A nanobody against the transcriptional regulator BolA

The target was BolA, a DNA-binding transcriptional regulator from Alphaproteobacteria. Its site spanned a helical face, neighbouring strands and a loop, mixing hydrophobic and basic side chains.

Target sequence: MNESTIYKKLNDYLSPSFLKVVNESDKHANHKGSPGTGNSHFYVEIQSKELTKISRLDGQRKIFKILEKEMKEGIHALSIKIIY

Starting nanobody: EVQLVESGGGLVQPGGSLRLSCAASGFTVSNYIMSWVRQAPGKGLEWIGRILLVGIINYNPSLKSLVTISRDNSKNTLYLQMNSLRAEDTATYYCARLPQDDVIISYDHFNYDYWGQGTTVTVSS

Backbone model:
Amino acid sequence: MNESTIYKKLNDYLSPSFLKVVNESDKHANHKGSPGTGNSHFYVEIQSKELTKISRLDGQRKIFKILEKEMKEGIHALSIKIIY
Amino acid sequence: EVQLVESGGGLVQPGGSLRLSCAASGFTVSNYIMSWVRQAPGKGLEWIGRILLVGIINYNPSLKSLVTISRDNSKNTLYLQMNSLRAEDTATYYCARLPQDDVIISYDHFNYDYWGQGTTVTVSS
Repeated sequence: MNESTIYKKLNDYLSPSFLKVVNESDKHANHKGSPGTGNSHFYVEIQSKELTKISRLDGQRKIFKILEKEMKEGIHALSIKIIY
Repeated sequence: EVQLVESGGGLVQPGGSLRLSCAASGFTVSNYIMSWVRQAPGKGLEWIGRILLVGIINYNPSLKSLVTISRDNSKNTLYLQMNSLRAEDTATYYCARLPQDDVIISYDHFNYDYWGQGTTVTVSS
């Protein structure tokens, strides 16, 4: 999986007005537990009407649920910023 | 006041099993990413695994076959089940809480805001 997969899922499920997905895996390539494939560390910045209507915590839960497969299979770190 | 209290450690024979508990107070455990971390005598910290807000669990690949993490939200408690224990699993085991913010710190960095006191597991004949 890669940043395009994450972008597509979040865009499809949340219809954001702003979505930025950055692959930060190169910054963390030498960290213990990193798979070294360049696809394990991602930063997400997102704004959507749905997310602005719920708490930051519930928004994070929703994003983790949307990306459940990716979190189980390859993402070591996911950094999320929700823009209100 | 935030507290994390580990228990369930002790002496166990090789091949044995233990279940460790981490009782949390002062916060709701399901509102945080929680991790188990261990430290063998004279060695650095080793990340065991984490449980996300929605119950998704990630393990250190080298330990995945030996451990199972679970959370009981009604008891505000995190568990670590360890099976087929070996002498090299002798360590102090900690639960730790990741700070709540818009950035999730990598789980191979030990940037936790609260740690338990640890519970010691000794695997010996």

Residues are numbered sequentially along each chain, not by an antibody scheme. All the complexes were modelled, so both structures and binding outcomes are predictions, not measurements.

The first step made I104→T and H109→S in the binder's CDR3. I104 had rested against target F64, and H109 had hydrogen-bonded to target H31. The model suggested that affinity stayed about where it was, though the variant could not be placed reliably, leaving that verdict uncertain. The starting nanobody remained the working design.

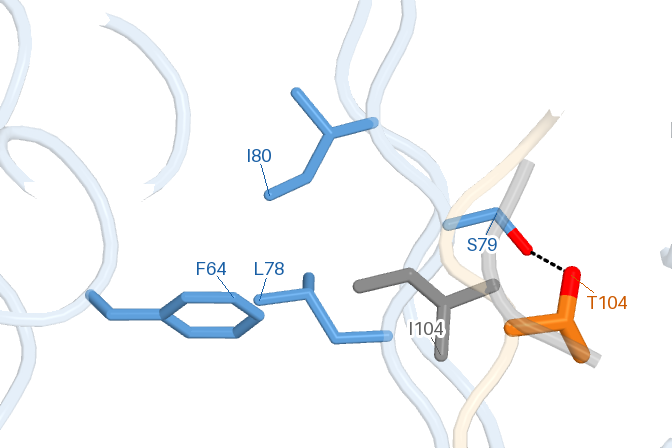
Binder I104→T near target F64, L78, S79 and I80, with the old side chain gray, the new orange and the target's residues blue. Each close-up shows one of several predicted models, with close polar atoms joined by dashes; the description keeps to bonds found in a majority of the models.

Next came V103→I and Y107→E. V103 had grazed target S79 and I80, while Y107 had hydrogen-bonded to target H76. With these substitutions predicted affinity rose, and both were kept. I103 nestled against target Q60, F64 and I80, pairing backbones with I80, so its extra carbon probably helped fill the space between helix and strand. E107 still touched target H76, without the hydrogen bond. Either substitution could have supplied the gain.

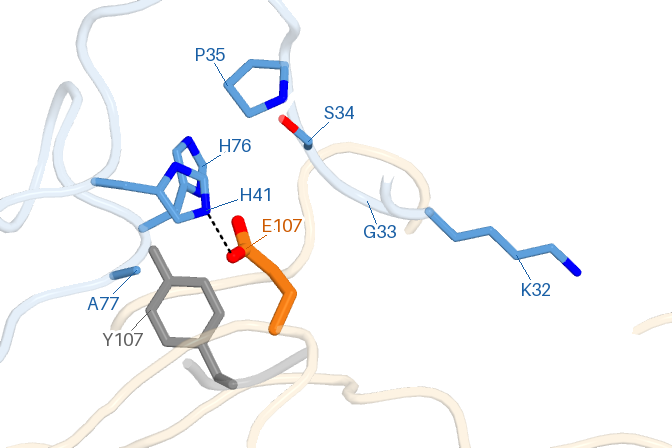
Binder Y107→E near target H41, H76 and A77.

I104→T was then paired with E107→Y. I104 now only brushed target L78 and S79, and E107 lay against target H76. The predicted effect was a looser hold. T104 hydrogen-bonded to target S79 and Y107 kept the histidine contact, but binder I103 lost its packing against target I80, one of several losses that may have outweighed the new bond.

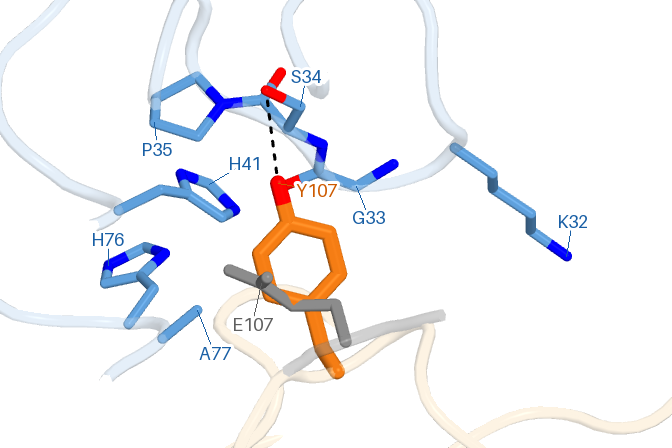
Binder E107→Y near target H41, H76 and A77.

Y59→T and E107→H replaced two residues touching target H76, Y59 only lightly. This binder was predicted to underperform the working design. T59 made no lasting contact, and H107 merely skimmed target H41 and H76. A mostly neutral ring may suit these histidines less well than a carboxylate.

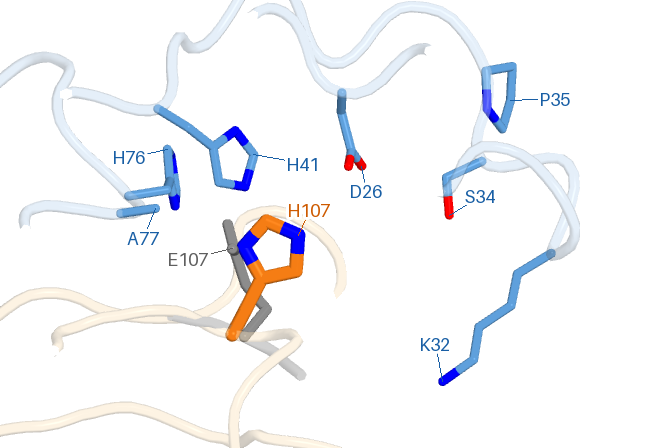
Binder E107→H near target K32, H41 and H76.

Q100→I and E107→L followed. Q100 had lightly touched target R56, L57 and Q60, and E107 had met target H76. What the pair did was lower predicted affinity sharply. No dependable pose emerged, so contacts could not explain the cost of these hydrophobic replacements.

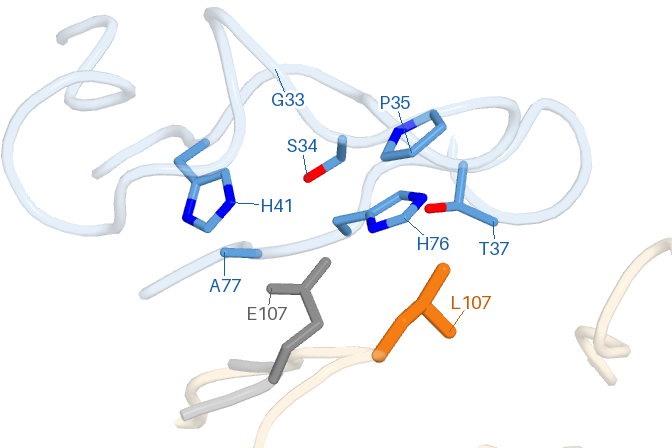
Binder E107→L near target H41, H76 and A77.

Another step combined N58→G and I103→V. N58 had hydrogen-bonded to the backbone of target M71, and I103 had sat among target Q60, F64 and I80. Our model estimated that binding diminished. G58 lost the bond, while V103 kept its backbone pairing but packed only against target Q60. Both smaller residues probably left useful space unfilled.

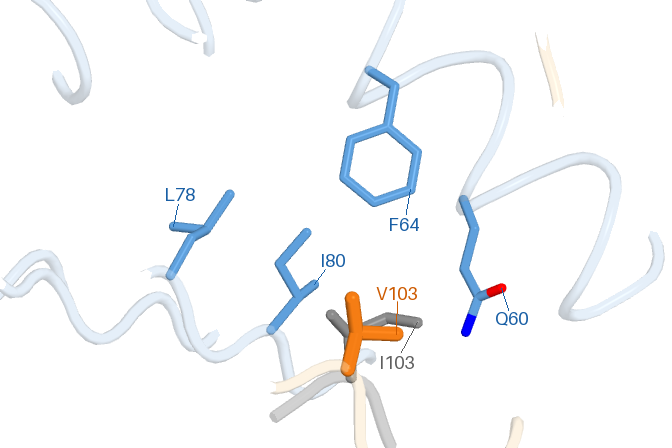
Binder I103→V near target Q60, F64, L78 and I80.

I103→Y and E107→Y changed that same isoleucine and the glutamate beside target H76. The model suggested lower affinity than before. Y107 touched target H76 and A77, while Y103 lay against target K81 and lost the backbone pairing with I80. The ring may have been too bulky for the isoleucine's niche.

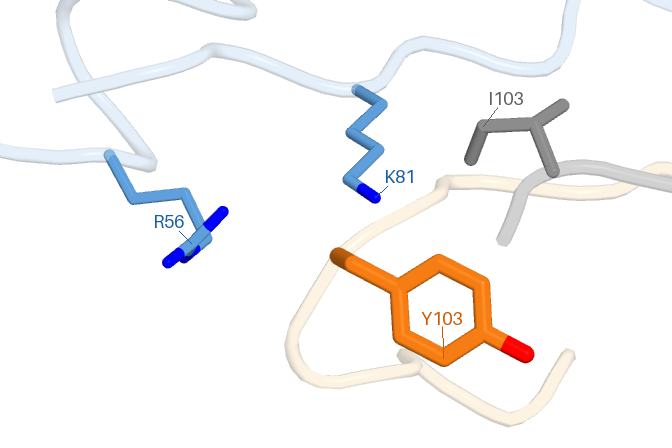
Binder I103→Y near target R56 and K81, with the old binder overlaid on the new pose.

V29→I, I104→T and E107→Y came together. V29 had no regular partner, I104 had grazed target L78 and S79, and E107 had touched target H76. With all three, predicted affinity fell. I29 stayed off the target, T104 hydrogen-bonded to target S79, and Y107 bonded to target H76 and reached G33 and S34. Binder I103 again lost its packing against target I80, suggesting that the added contacts came at the expense of fit.

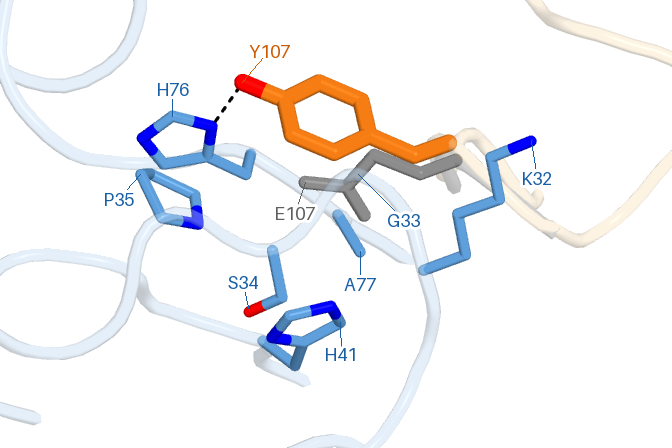
Binder E107→Y near target G33, S34 and H76.

L53→Q and I103→W altered two residues that shared target Q60 and F64, with L53 also covering target L57 and R61. The modelled hold became looser. Q53 hydrogen-bonded to target Q60 and retained F64, but W103 only grazed target S79, and binder I105 and S106 lost packing along the strand. Bulk at 103 again seemed to displace the loop.

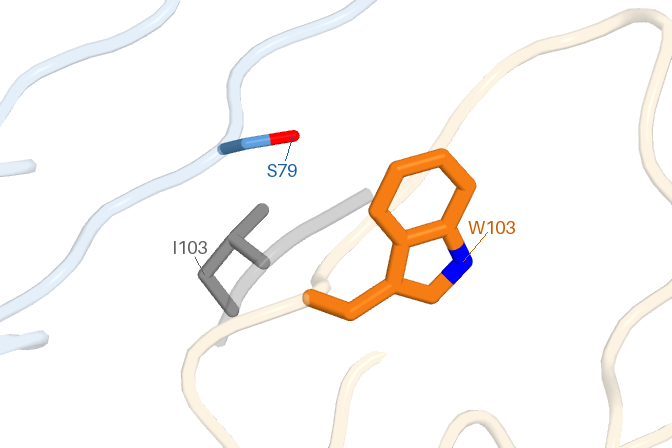
Binder I103→W near target S79, with the old binder overlaid on the new pose.

Next were V54→Q, D101→P and I103→M. V54 had touched target R61 and F64, the D101 backbone had bonded to target Q60, and I103 had bridged helix and strand. This binder was predicted to fall far short of the working design, and its pose was unresolved. Proline may have distorted the loop, but the three effects could not be separated.

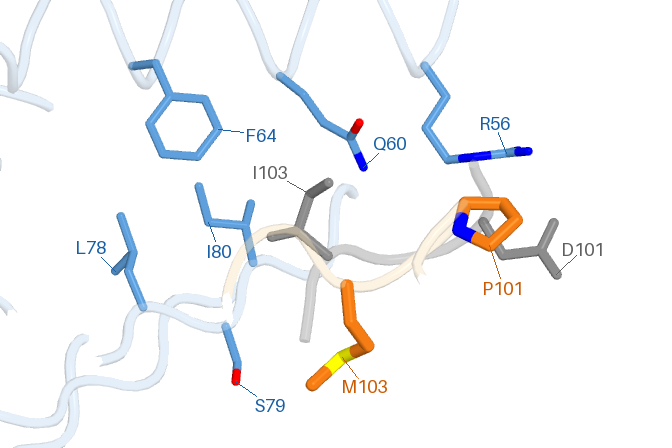
Binder I103→M and D101→P near target R56, Q60, F64 and I80.

Q100→S, I104→T and H109→S changed loosely engaged positions: Q100 had skimmed the target helix, I104 had brushed its strand, and H109 no longer had a partner. Together they raised predicted affinity and entered the working design. The S100 backbone hydrogen-bonded to target Q60, and T104 to target S79. Threonine plausibly suits that serine, but it had also appeared in unimproved variants, so any benefit seemed to depend on its neighbours.

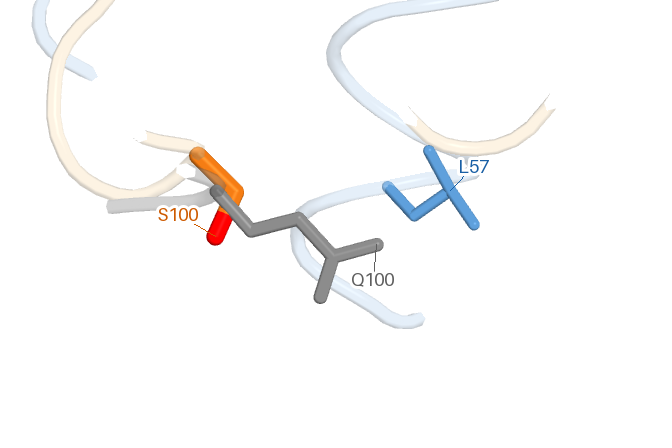
Binder Q100→S near target L57.

V54→I, I103→V and E107→Y followed. V54 had lain against target R61 and F64, I103 against target Q60 and I80, and E107 now hydrogen-bonded to target H76. Our model estimated that binding diminished greatly. There was no trustworthy pose to interpret, although the substitutions at 103 and 107 had each accompanied earlier losses.

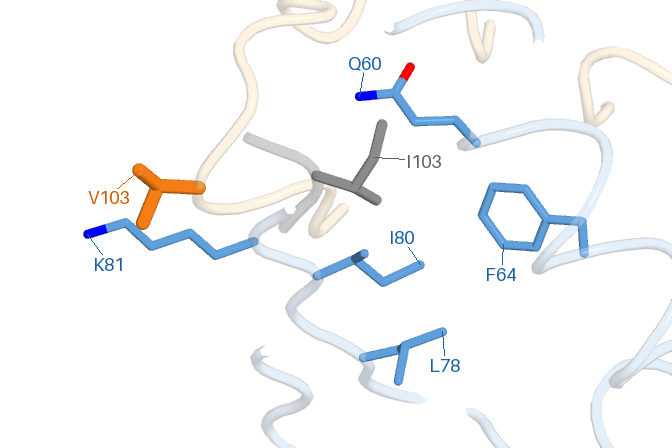
Binder I103→V near target Q60, F64 and I80, with the variant overlaid on the earlier pose.

T104→V and I105→V altered the stretch along the target strand, where T104 had bonded to target S79 and I105 had packed and paired backbones with target L78. The model suggested much lower affinity, without settling on a pose. Losing the hydroxyl, shortening the isoleucine, or both may have loosened the strand pairing.

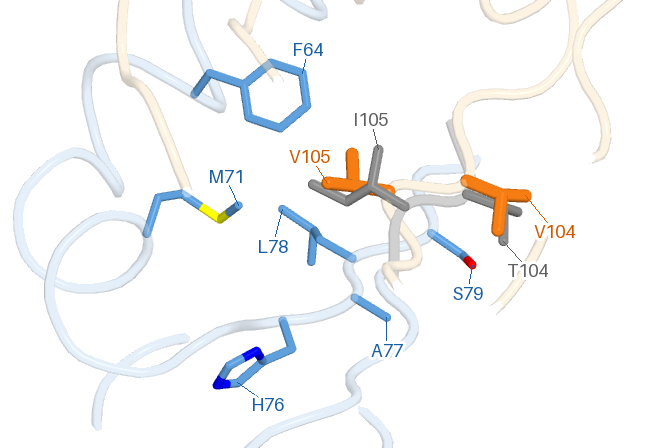
Binder T104→V and I105→V near target F64, L78 and S79.

G55→D and N111→D replaced residues with no persistent target contact. With them predicted affinity rose, and both were carried forward. Neither aspartate engaged the target directly, though binder L53 traded packing against target R61 for a backbone hydrogen bond to it. The contacts hardly explained the gain; longer-range attraction to this basic site was one possibility.

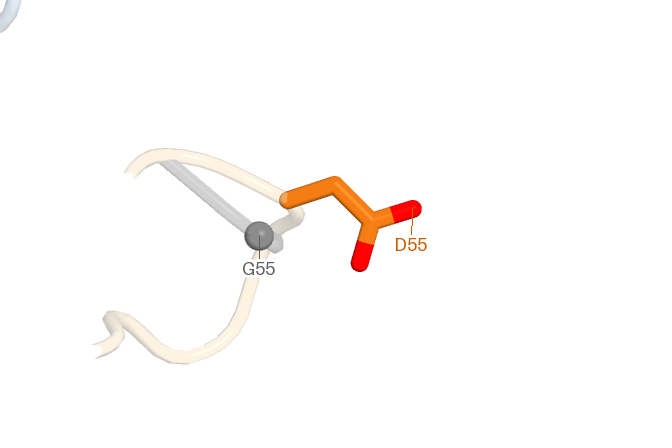
Binder G55→D, with no target residue close enough to draw.

V29→I and E107→Y were then tried as a pair. V29 had no partner, while E107 had hydrogen-bonded to target H76. The predicted hold was far looser. Y107 touched the histidine without bonding to it. Since I29 remained out of contact, the likelier cause was the loss of glutamate, perhaps of its charge, as an earlier tyrosine variant had made the bond and still fared worse.

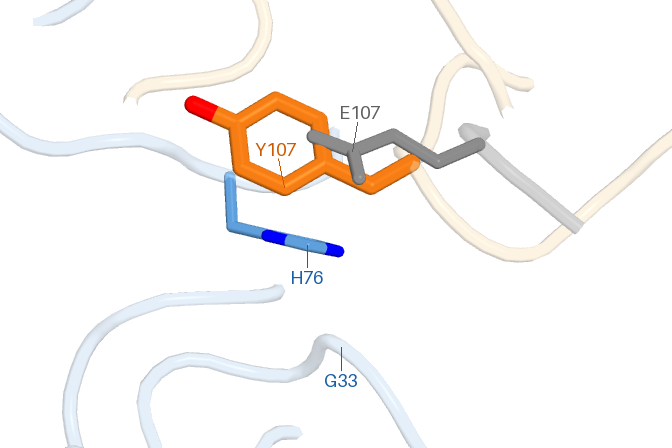
Binder E107→Y near target G33 and H76.

S30→Y and N58→V came next. The S30 backbone had bonded to target R61, and N58 to the backbone of target M71. This binder was predicted to roughly match the working design and was not adopted. Y30 kept its bond and added packing against target R61, while V58 exchanged its bond for packing against target M71. Gains and losses may have cancelled.

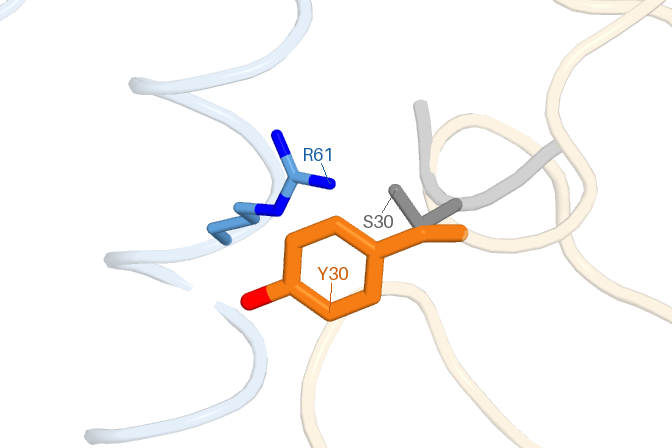
Binder S30→Y near target R61.

N31→D, S100→R and D102→S rearranged the charges facing the helix. N31 had touched target L57 and bonded to R61, S100 had grazed target R56 and Q60, and D102 had formed a salt bridge with target R56 and touched K81. These substitutions lowered predicted affinity steeply. D31 gained a salt bridge to target R61, but S102 lost contact and R100 scarcely engaged. Removing an acid while adding a positive charge near target R56 probably outweighed the new bridge.

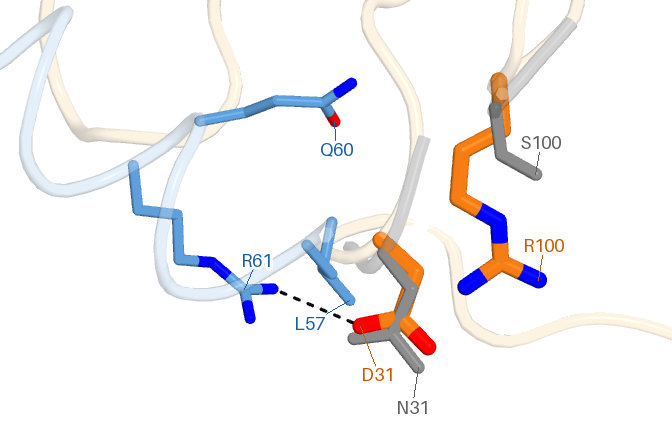
Binder N31→D and S100→R near target L57, Q60 and R61.

The best design carried G55→D, Q100→S, V103→I, I104→T, Y107→E, H109→S and N111→D. It was predicted to bind far better than the starting nanobody, with moderate confidence in its interface.

Final sequence: EVQLVESGGGLVQPGGSLRLSCAASGFTVSNYIMSWVRQAPGKGLEWIGRILLVDIINYNPSLKSLVTISRDNSKNTLYLQMNSLRAEDTATYYCARLPSDDITISEDSFDYDYWGQGTTVTVSS

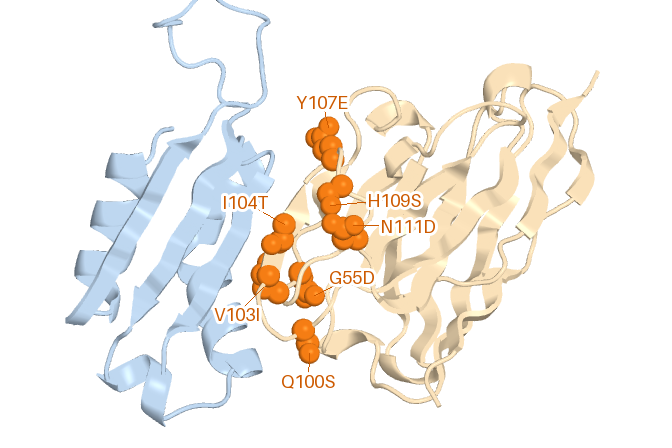
The final complex, with the target pale blue, the binder pale orange and the side chains changed from the start as orange spheres.

The predictions favor a binder that covers the target's helical face with CDR2 and follows its strand with CDR3. Hydrophobic binder residues L52, L53, V54 and I56 covered the surface around target F64 and M71, while binder S30 and N31 bonded to target R61. Along the strand, the favored arrangement was a medium-sized branched side chain at binder 103 against target I80, a small hydroxyl-bearing one at 104 for target S79, and isoleucine at 105 against target L78, with both backbone pairings intact.

They also favor acidic binder residues: D102 for target R56, E107 beside target H76, and possibly aspartates outside the contact surface. Because the substitutions always came in groups, these individual preferences remain inferences. On that footing, the things to avoid in the binder are aromatic bulk or a shorter side chain at 103, replacing E107, trimming the 104–105 pair to valines, and shifting toward positive charge opposite the target's arginines.